Mutating an antibody Fv against a glutaredoxin-like domain (DUF836)

The surface that this Fv covered on the glutaredoxin-like domain (DUF836) was made of helices and nearby loops. It presented a tryptophan, a cysteine beside a histidine, and a mix of acidic and basic side chains. All structures and binding effects described here were computed, and none was measured.

Target sequence: MVTLTFLTRADCHLCETARKAIAEAVAGRDVNVDEIDIDSDDDLSGQYGWDVPVVLLNGRQHSFHRVDTDRLSKALAALGA

Starting Fv: VH: QVQLQESGPGLVKPSETLSLTCTVSGFSITKSLLHWVRQAPGKGLEWLGVIAGGRKSYYNTPFTSRLTISVDTSKNQFSLKLSSVTAADTAVYYCARSSDGYFDHWGQGTLVTVSS VL: EIVLTQSPDFQSVTPKEKVTITCRASQSIDDDLHWYQQKPDQSPKLLIKHASTLQSGIPSRFSGSGSGTDFTLTINSLEAEDAATYYCQQVYDGIITFGQGTKLEIK

Co-folded model of the target and the binder:
């Protein structure tokens, strides 16, 4: 099982676009999606404030600003999902 | 009221450092995405860089070696330093705040001329 | 590096006409394209965000459409005060780019 961490922020159109791409890519896969609002934690907001939306796969950064469904699907498959 | 105002010298000599300050009010610098954008006379807009959360700066590729963006939270200011300027750096310089990928507030702009 | 190409560079227009300005991205940017108006000696002003969302306080004669690579700003009944330069803008991988601008003048 792969953990996908989705770093977001409130009122974020880019984040909504990324959410749709994530939903498509994880459909039918053994993936745990953990969505975190970066403004809930000062360290997260300081580190990722310009970069959101961010996808981490098992804690390693996969993408920032944009999520490509095909690229994410391939990465999930490569991790055994 | 969200406000941004640029200040600094209007004339800079070639090879020297262009230094500008943006004074802000009505919002927290340390919780904001703050940018410098410039516009050469008669030309389009060019993004220079951003400072996020008052702590991490990102610069447009042509400027990575010459540009520094920094913050002084005690003065509600963020600043631009552009080293080794030439006539090509003559422009109106704007400070601006972004939200969700777009600029929601702009300063009035200040003309900086690079001339001997 | 995403290049935004606007068309036309310049257009002389008559009040009350419908005006269309286009912006083409060098690769898909979904709907994350924003439009600004800039009058002489003024800072830019946000008109449209995310391709089609009208910014608060902007007259309803302005509208935007498109997704992917092709985007359009429309002024449905041009007013004299709409004479300005218009820019599209996007962000990709932390780099912001603008179109080269479209200048509208009144005939």
């Amino acid at each position: 099982m792969v953990t996908l961490t989705f770093l977001t922020r409130a009122d974020c159109h880019l984040c909504e676009t990324a959410r749709k791409a994530i939903a498509e890519a994880v459909a039918g896969r053994d993936v745990n999606v953990d969505e975190i609002d970066i403004d809930s934690d000062d360290d997260l907001s300081g580190q990722y404030g310009w970069d959101v939306p961010v996808v981490l796969l098992n804690g390693r950064q996969h993408s920032f600003h944009r999520v490509d469904t095909d690229r994410l699907s391939k990465a999930l498959a490569a991790l055994g999902a | 009221q969200v406000q941004l105002q640029e200040s600094g010298p209007g004339l800079v000599k070639p090879s020297e450092t262009l230094s500008l300050t943006c004074t802000v009010s009505g919002f927290s610098i340390t919780k904001s995405l703050l940018h410098w954008v410039r516009q050469a006379p008669g030309k389009g807009l060019e993004w220079l860089g951003v400072i996020a959360g008052g702590r991490k700066s990102y610069y447009n590729t042509p400027f990575t070696s010459r540009l520094t963006i920094s913050v002084d939270t005690s003065k509600n200011q963020f600043s631009l330093k552009l080293s080794s300027v030439t006539a090509a750096d003559t422009a109106v310089y704007y400070c601006a705040r972004s939200s969700d990928g777009y600029f929601d507030h702009w300063g009035q702009g200040t003309l900086v001329t690079v001339s001997s | 590096e995403i290049v935004l190409t606007q068309s036309p560079d310049f257009q002389s227009v008559t009040p009350k006409e419908k005006v269309t300005i286009t912006c083409r991205a060098s690769q898909s940017i979904d709907d994350d394209l924003h439009w600004y108006q800039q009058k002489p000696d003024q800072s830019p002003k946000l008109l449209i965000k995310h391709a089609s969302t009208l910014q608060s306080g902007i007259p309803s004669r302005f509208s935007g459409s498109g997704s992917g690579t092709d985007f359009t700003l429309t002024i449905n009944s041009l007013e004299a005060e709409d004479a300005a330069t218009y820019y599209c803008q996007q962000v990709y991988d932390g780099i912001i780019t603008f179109g080269q601008g479209t200048k509208l003048e009144i005939k």

Numbering is sequential along each chain and follows no antibody scheme. Binder residues are marked heavy or light, and the rest belong to the target.

At the start, heavy Leu33, His35, Val50, Ala52 and Tyr58 gathered around the target's Trp50, together with light Val91 and Ile96. Heavy Asp100 lay against Cys12 and His13, while light Asp30 and Asp32 formed salt bridges with Arg66. Each candidate was made from the incumbent, the best design so far, and compared with it.

Heavy Y58F, in CDR-H2, left predicted binding about the same. Removing the hydroxyl cost the hydrogen bond to Asp51, but the ring stayed against Trp50, and heavy Ala52 picked up contact with Gly49. That hydrogen bond apparently contributed little on balance. The starting Fv remained the incumbent.

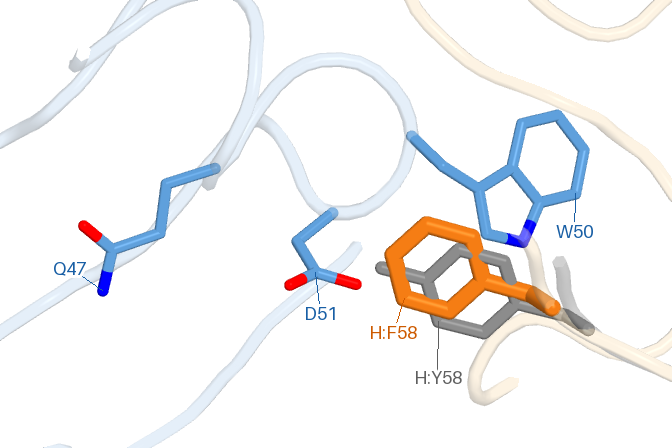
Heavy Y58F is shown near Gln47, Trp50 and Asp51, with the old side chain gray, the new one orange and the target residues blue. Only one of the repeated predictions is pictured each time, with dashes for its possible hydrogen bonds; only those that persist from model to model count as bonds in the text.

Heavy G53N with heavy G101R was computed to be strongly favorable. Neither glycine had kept a steady contact with the target. In CDR-H2, heavy Asn53 now hydrogen-bonded to Arg9 and rested against Ser45. In CDR-H3, heavy Arg101 lay along Leu14 and Trp50 and hydrogen-bonded to His65 and the backbone of Trp50 and Val52. Arginine suits such a site because its long stem can pack while its tip donates hydrogen bonds. These gains seem to have outweighed losses elsewhere, including the bond from heavy Asp100 to the Leu14 backbone, though the credit could not be divided. Both mutations were carried forward.

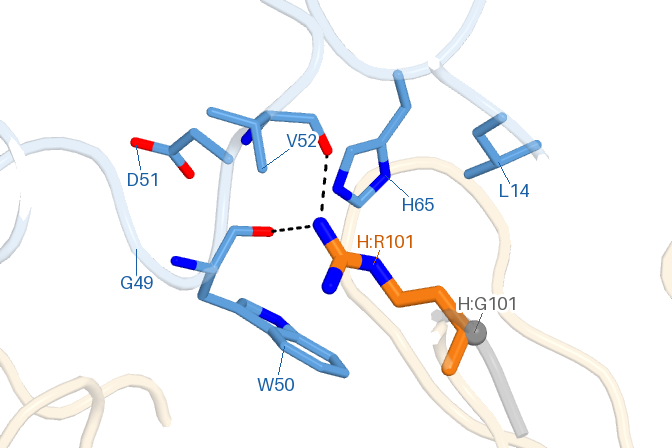
Heavy G101R is shown with target Leu14, Trp50, Val52 and His65.

Heavy R55F plus heavy D100L underperformed the new incumbent in silico. Heavy Arg55 in CDR-H2 had been making a salt bridge with Asp43 and a hydrogen bond to the Asp42 backbone, and phenylalanine kept only its contact with Gly46. In CDR-H3, heavy Leu100 touched Arg9 and Cys12 but gave up the aspartate's bond to the His13 backbone. Either loss of polar pairing could have been responsible.

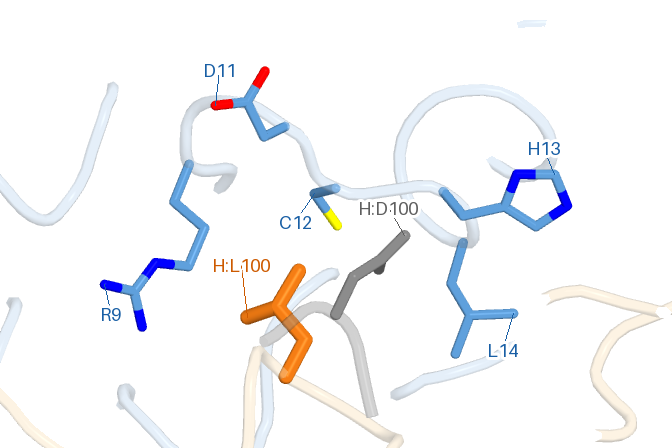
Heavy D100L is shown with target Arg9, Cys12 and His13.

Combining heavy L33W and light V91I made no clear difference to predicted affinity. The CDR-H1 tryptophan reached beyond Trp50 to Arg9, Gly49 and Val52 and hydrogen-bonded to the Gly49 backbone, while the CDR-L3 isoleucine added contact with His65. However, heavy Arg55 lost its salt bridge with Asp43, so gains and losses may have cancelled. Neither mutation was kept.

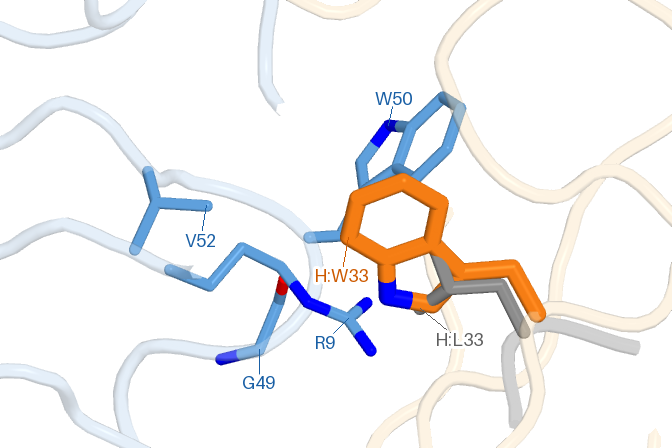
Heavy L33W is shown with target Arg9, Gly49, Trp50 and Val52.

Light I96L, in CDR-L3, was expected to enhance affinity and joined the incumbent. Isoleucine had sat against Trp50, whereas leucine only grazed it, so the contacts did not explain the gain. Moving the side chain's branch away from the backbone may have eased the local fit.

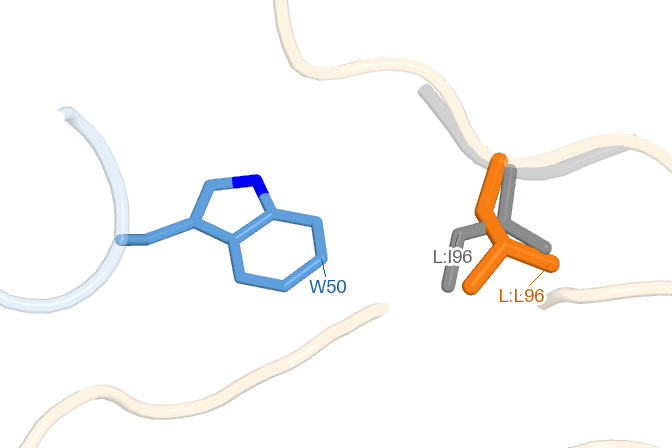
Light I96L is shown beside target Trp50.

With heavy R55W and heavy Y58I, predicted binding was weaker. Tryptophan lay against Asp43 and Gly46 without the arginine's salt bridge or its bond to the Asp42 backbone. Isoleucine still met Trp50 but lost the tyrosine's hold on Asp51. A new salt bridge from heavy Lys56 to Asp51 was apparently too little compensation.

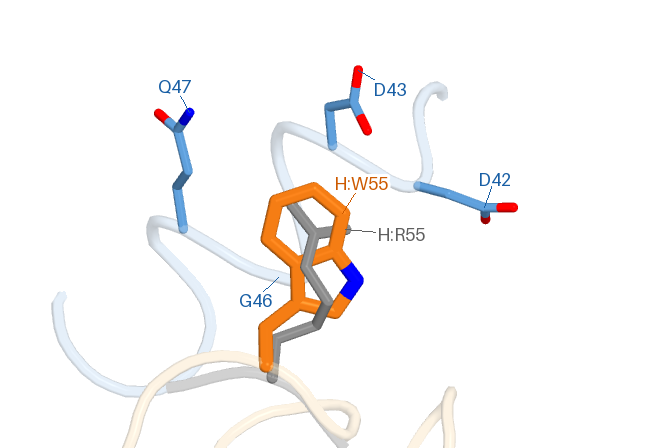
Heavy R55W is shown with target Asp42, Asp43 and Gly46.

Heavy R55E alone was predicted to destabilize the complex. Contact with Gly46 survived, but the links to Asp42 and Asp43 did not. This candidate isolated the position, and the likely lesson was that a positive side chain suited this acidic stretch of helix better than another carboxylate did.

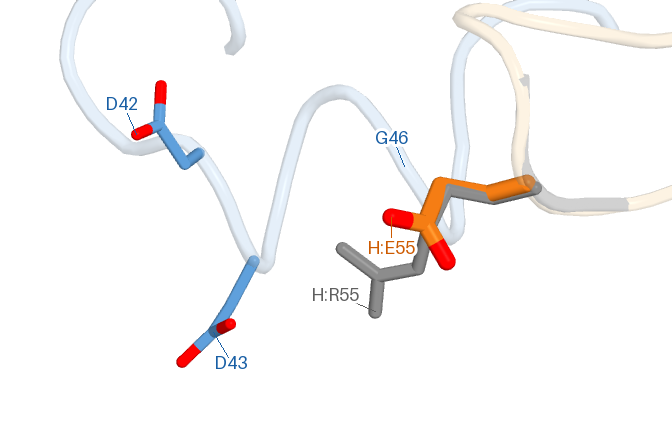
Heavy R55E is shown with target Asp42, Asp43 and Gly46.

Light D93K, in CDR-L3, was computed to be roughly neutral and was not retained. Aspartate and lysine alike only brushed Phe64, His65 and Arg66, which probably explained why the sign of the charge mattered so little here.

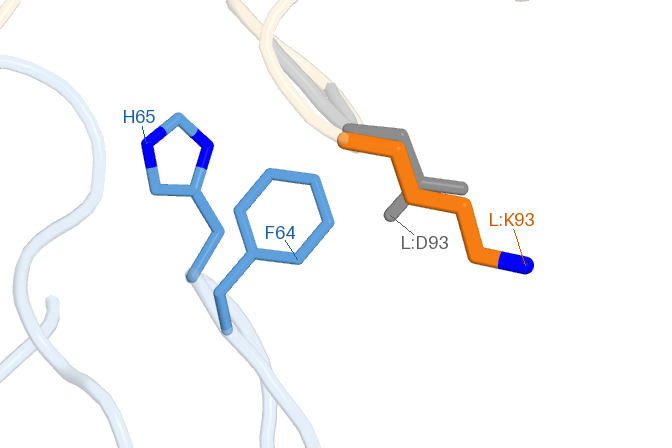
Light D93K is shown near target Phe64 and His65.

Light D32E, in CDR-L1, performed on a par with the incumbent in silico. The longer acid stayed against Leu14 but lost the salt bridge with Arg66, and heavy Asp100 stopped packing against His13. Light Asp30 still paired with Arg66, which may have softened the loss. The aspartate stayed.

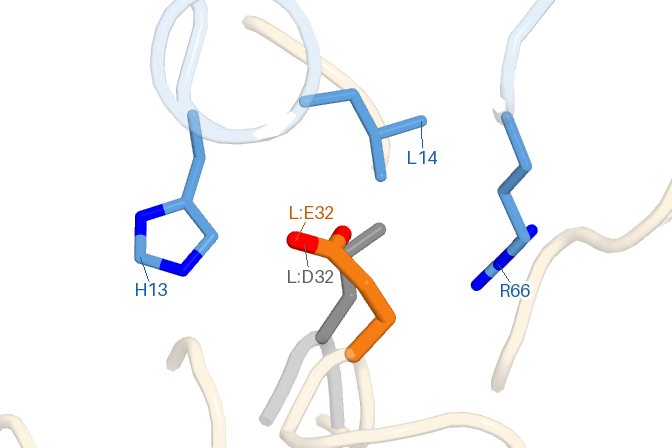
Light D32E is shown with target His13, Leu14 and Arg66.

Heavy L33V together with heavy R101G was expected to reduce affinity sharply. Valine kept the leucine's contact with Trp50 but no longer reached Gly49. The return to glycine removed packing against Leu14 and His65, along with hydrogen bonds to His65 and the Val52 backbone. Light Val91 also lost its backbone bond to Arg66. The result fitted a major role for heavy Arg101, although the accompanying mutation could have shared the blame.

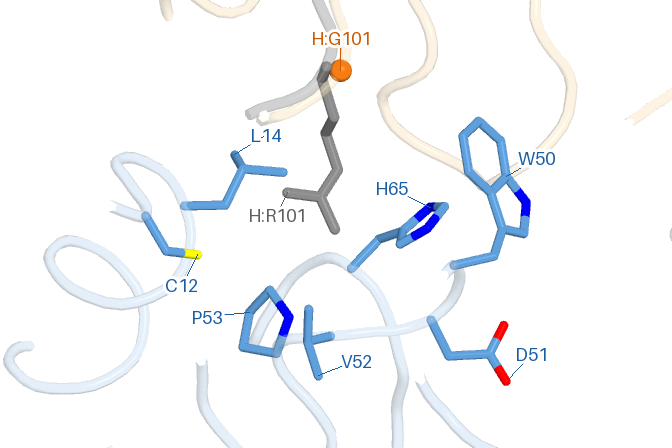
Heavy R101G is shown with target Leu14, Trp50, Val52 and His65.

Predicted binding hardly moved with light D31G and light V91T. Glycine gave up the CDR-L1 aspartate's hydrogen bond and packing with His13. Threonine lost the valine's contact with Trp50 and its backbone bond to Arg66, and only skimmed Leu14. Neighbors seemed to cover for both, since light Asp32 bonded to His13 and light Leu96 settled against Trp50. The incumbent was unchanged.

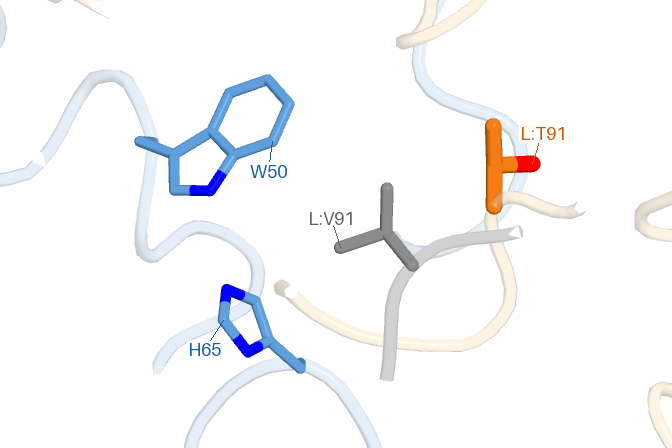
Light V91T is shown near target Trp50 and His65.

The pairing of light I29D and light L96Q was computed to be unfavorable. In CDR-L1, isoleucine had scarcely reached Arg66. Aspartate formed a salt bridge with it, but light Asp30 lost its own, so Arg66 merely changed partners. Glutamine made fuller contact with Trp50 than leucine had. Burying a polar amide there may have been costly, as may removing a hydrophobic residue from CDR-L1.

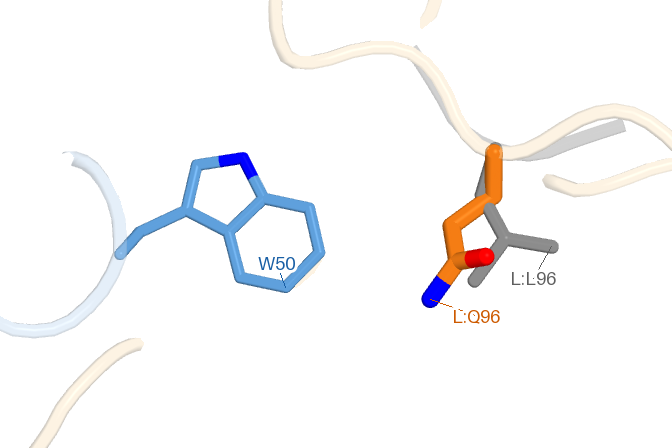
Light L96Q is shown beside target Trp50.

A candidate carrying heavy H35V and light H50S underperformed in silico. In CDR-H1, valine no longer reached Trp50 as histidine had, while the serine in CDR-L2 preserved contact with His13. Heavy Arg101 also came away from Leu14. Looser packing around Trp50 was a plausible cause, but neither mutation was tested alone.

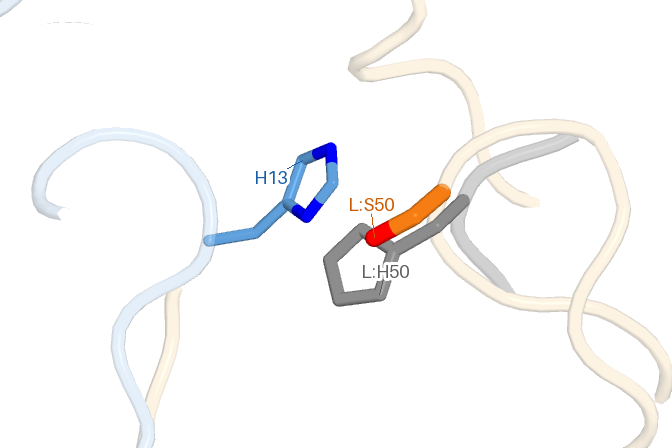
Light H50S is shown beside target His13.

Predicted binding was much weaker with heavy L33I and light V91L. Both new side chains still met Trp50, but the heavy position lost Gly49 and the light position lost its backbone bond to Arg66. Contacts in CDR-H2 changed too, as heavy Arg55 and Tyr58 lost their hydrogen bonds to Asp42 and Asp51, respectively. New contacts from heavy Lys31 to Asp42 and heavy Lys56 to Gln47 did not rescue the candidate. Altered shapes beside Trp50 may have disturbed the wider fit.

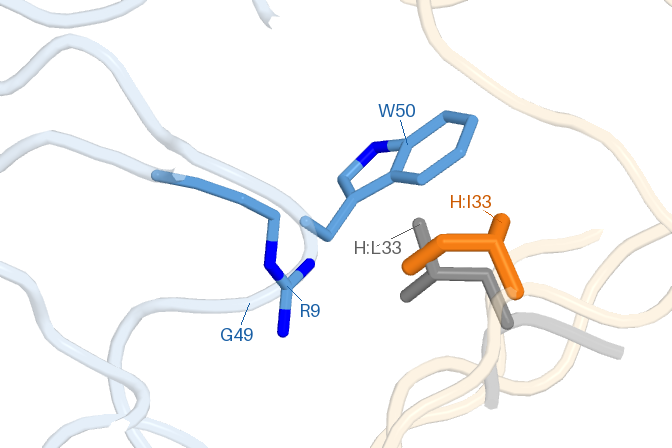
Heavy L33I is shown with target Arg9, Gly49 and Trp50.

Heavy K56E, in CDR-H2, was predicted to destabilize the complex greatly. Lysine had made only glancing contact with Gly46, Gln47 and Asp51, and glutamate actually rested against Gln47, so direct contacts did not account for the drop. Electrostatics offered a likely reason, because the mutation put a negative charge near Asp51 on an already acidic part of the target.

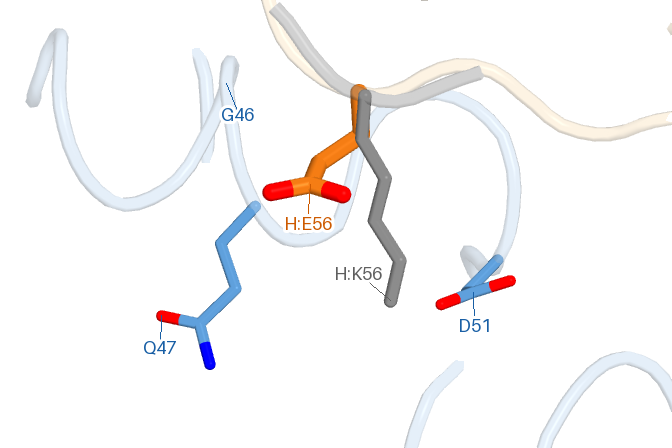
Heavy K56E is shown with target Gly46, Gln47 and Asp51.

On its own, light V91F was computed to be highly unfavorable. Phenylalanine still touched Trp50, but the backbone bond to Arg66 passed to light Tyr92. Heavy Tyr58 let go of Asp51, and light Asp30 lost its salt bridge with Arg66. Threonine had shed the same backbone bond without a net penalty, so the more probable problem was a bulky ring displacing other contacts.

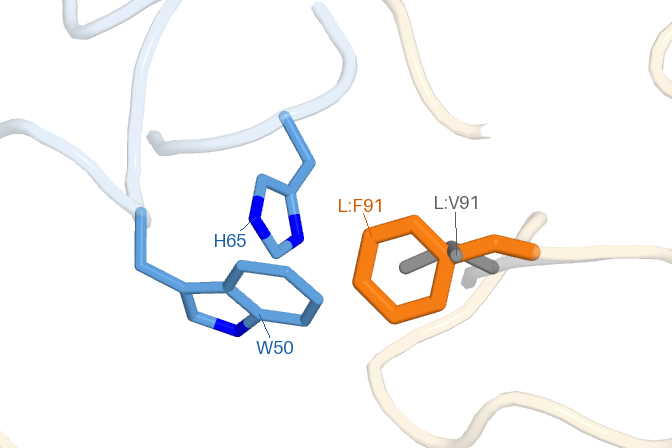
Light V91F is shown near target Trp50 and His65.

Heavy L33Y with heavy D100E underperformed by a wide margin in silico. Tyrosine kept the leucine's contacts, reached Arg9, and hydrogen-bonded to both Arg9 and the Gly49 backbone. Glutamate retained the bond to the His13 backbone but shifted its packing from Cys12 and His13 to Asp11, and heavy Arg101 lost contact with Leu14. Since a large ring at heavy position 33 had been tolerated earlier, suspicion fell on the acid approaching Asp11, though this pair could not establish that.

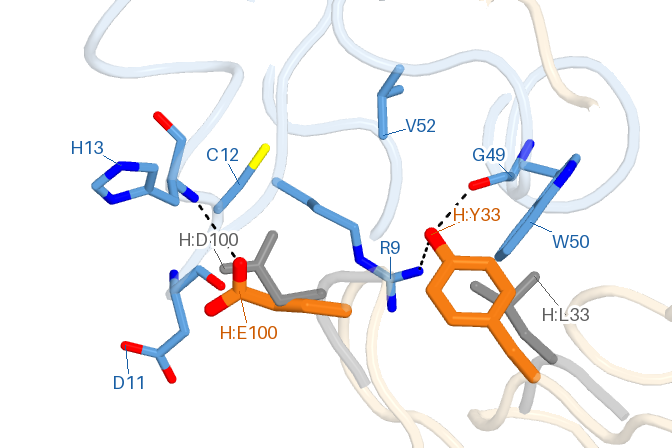
Heavy L33Y and D100E are shown with target Arg9, Asp11, Cys12, His13, Gly49 and Trp50.

Heavy S98D with light V91N was expected to enhance affinity, and this candidate became the incumbent. In CDR-H3, aspartate only grazed Trp50, as serine had. Asparagine gave up the valine's contact with Trp50 and its backbone bond to Arg66, barely reaching Leu14, while light Leu96 closed against Trp50. Much the same rearrangement had accompanied light V91T without a gain, so the contacts left the improvement unexplained, and neither mutation could be credited alone.

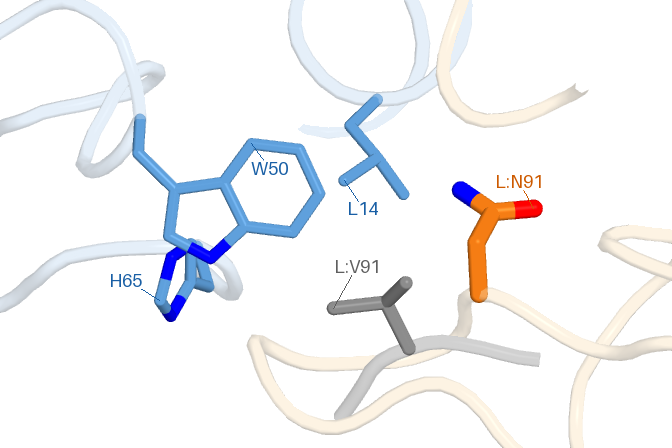
Light V91N is shown with target Leu14, Trp50 and His65.

That candidate was the best overall, carrying heavy G53N, S98D and G101R with light V91N and I96L. Its predicted binding was far stronger than that of the starting Fv, and its interface was modelled with confidence.

Final Fv: VH: QVQLQESGPGLVKPSETLSLTCTVSGFSITKSLLHWVRQAPGKGLEWLGVIANGRKSYYNTPFTSRLTISVDTSKNQFSLKLSSVTAADTAVYYCARDSDRYFDHWGQGTLVTVSS VL: EIVLTQSPDFQSVTPKEKVTITCRASQSIDDDLHWYQQKPDQSPKLLIKHASTLQSGIPSRFSGSGSGTDFTLTINSLEAEDAATYYCQQNYDGILTFGQGTKLEIK

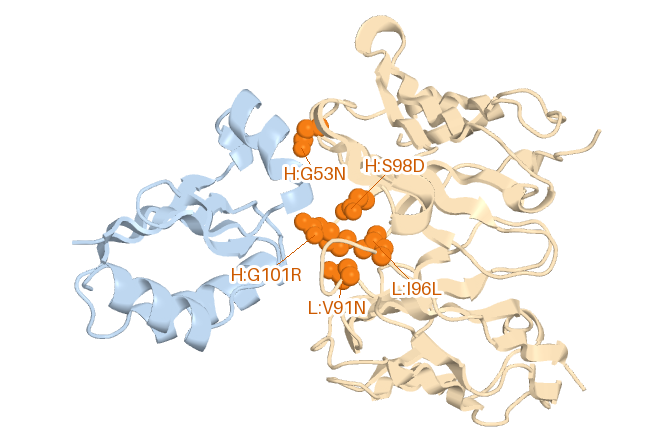
The whole final complex is shown with the target pale blue, the binder pale orange and the side chains that differ from the start as orange spheres.

Taken together, the predictions favored a binder that enclosed Trp50 without crowding it, using aliphatic and aromatic side chains at heavy Leu33, His35, Val50 and Tyr58 and light Leu96. The largest gain came from a pair of hydrogen-bonding residues, with heavy Arg101 reaching the backbone of Trp50 and Val52 and heavy Asn53 meeting Arg9. Around that center, the predictions favored positive side chains at heavy positions 55 and 56, facing the acidic surface of Asp42, Asp43 and Asp51. The best design also kept a short acid at heavy position 100 against the His13 backbone and the light CDR-L1 aspartates toward His13 and Arg66, although light positions 31 and 32 tolerated change. A compact polar asparagine at light position 91 did well alongside heavy Asp98.

The clearest things to avoid, by these predictions, were acids at heavy positions 55 and 56 and a bulky ring at light position 91. Paired mutations also cast doubt on aromatics at heavy position 55, beta-branched residues at heavy positions 33 and 35, and glutamine at light position 96. Extra contacts at a mutated residue were a poor guide to predicted affinity, and matching the local charge while preserving the neighbors' fit appeared to matter more.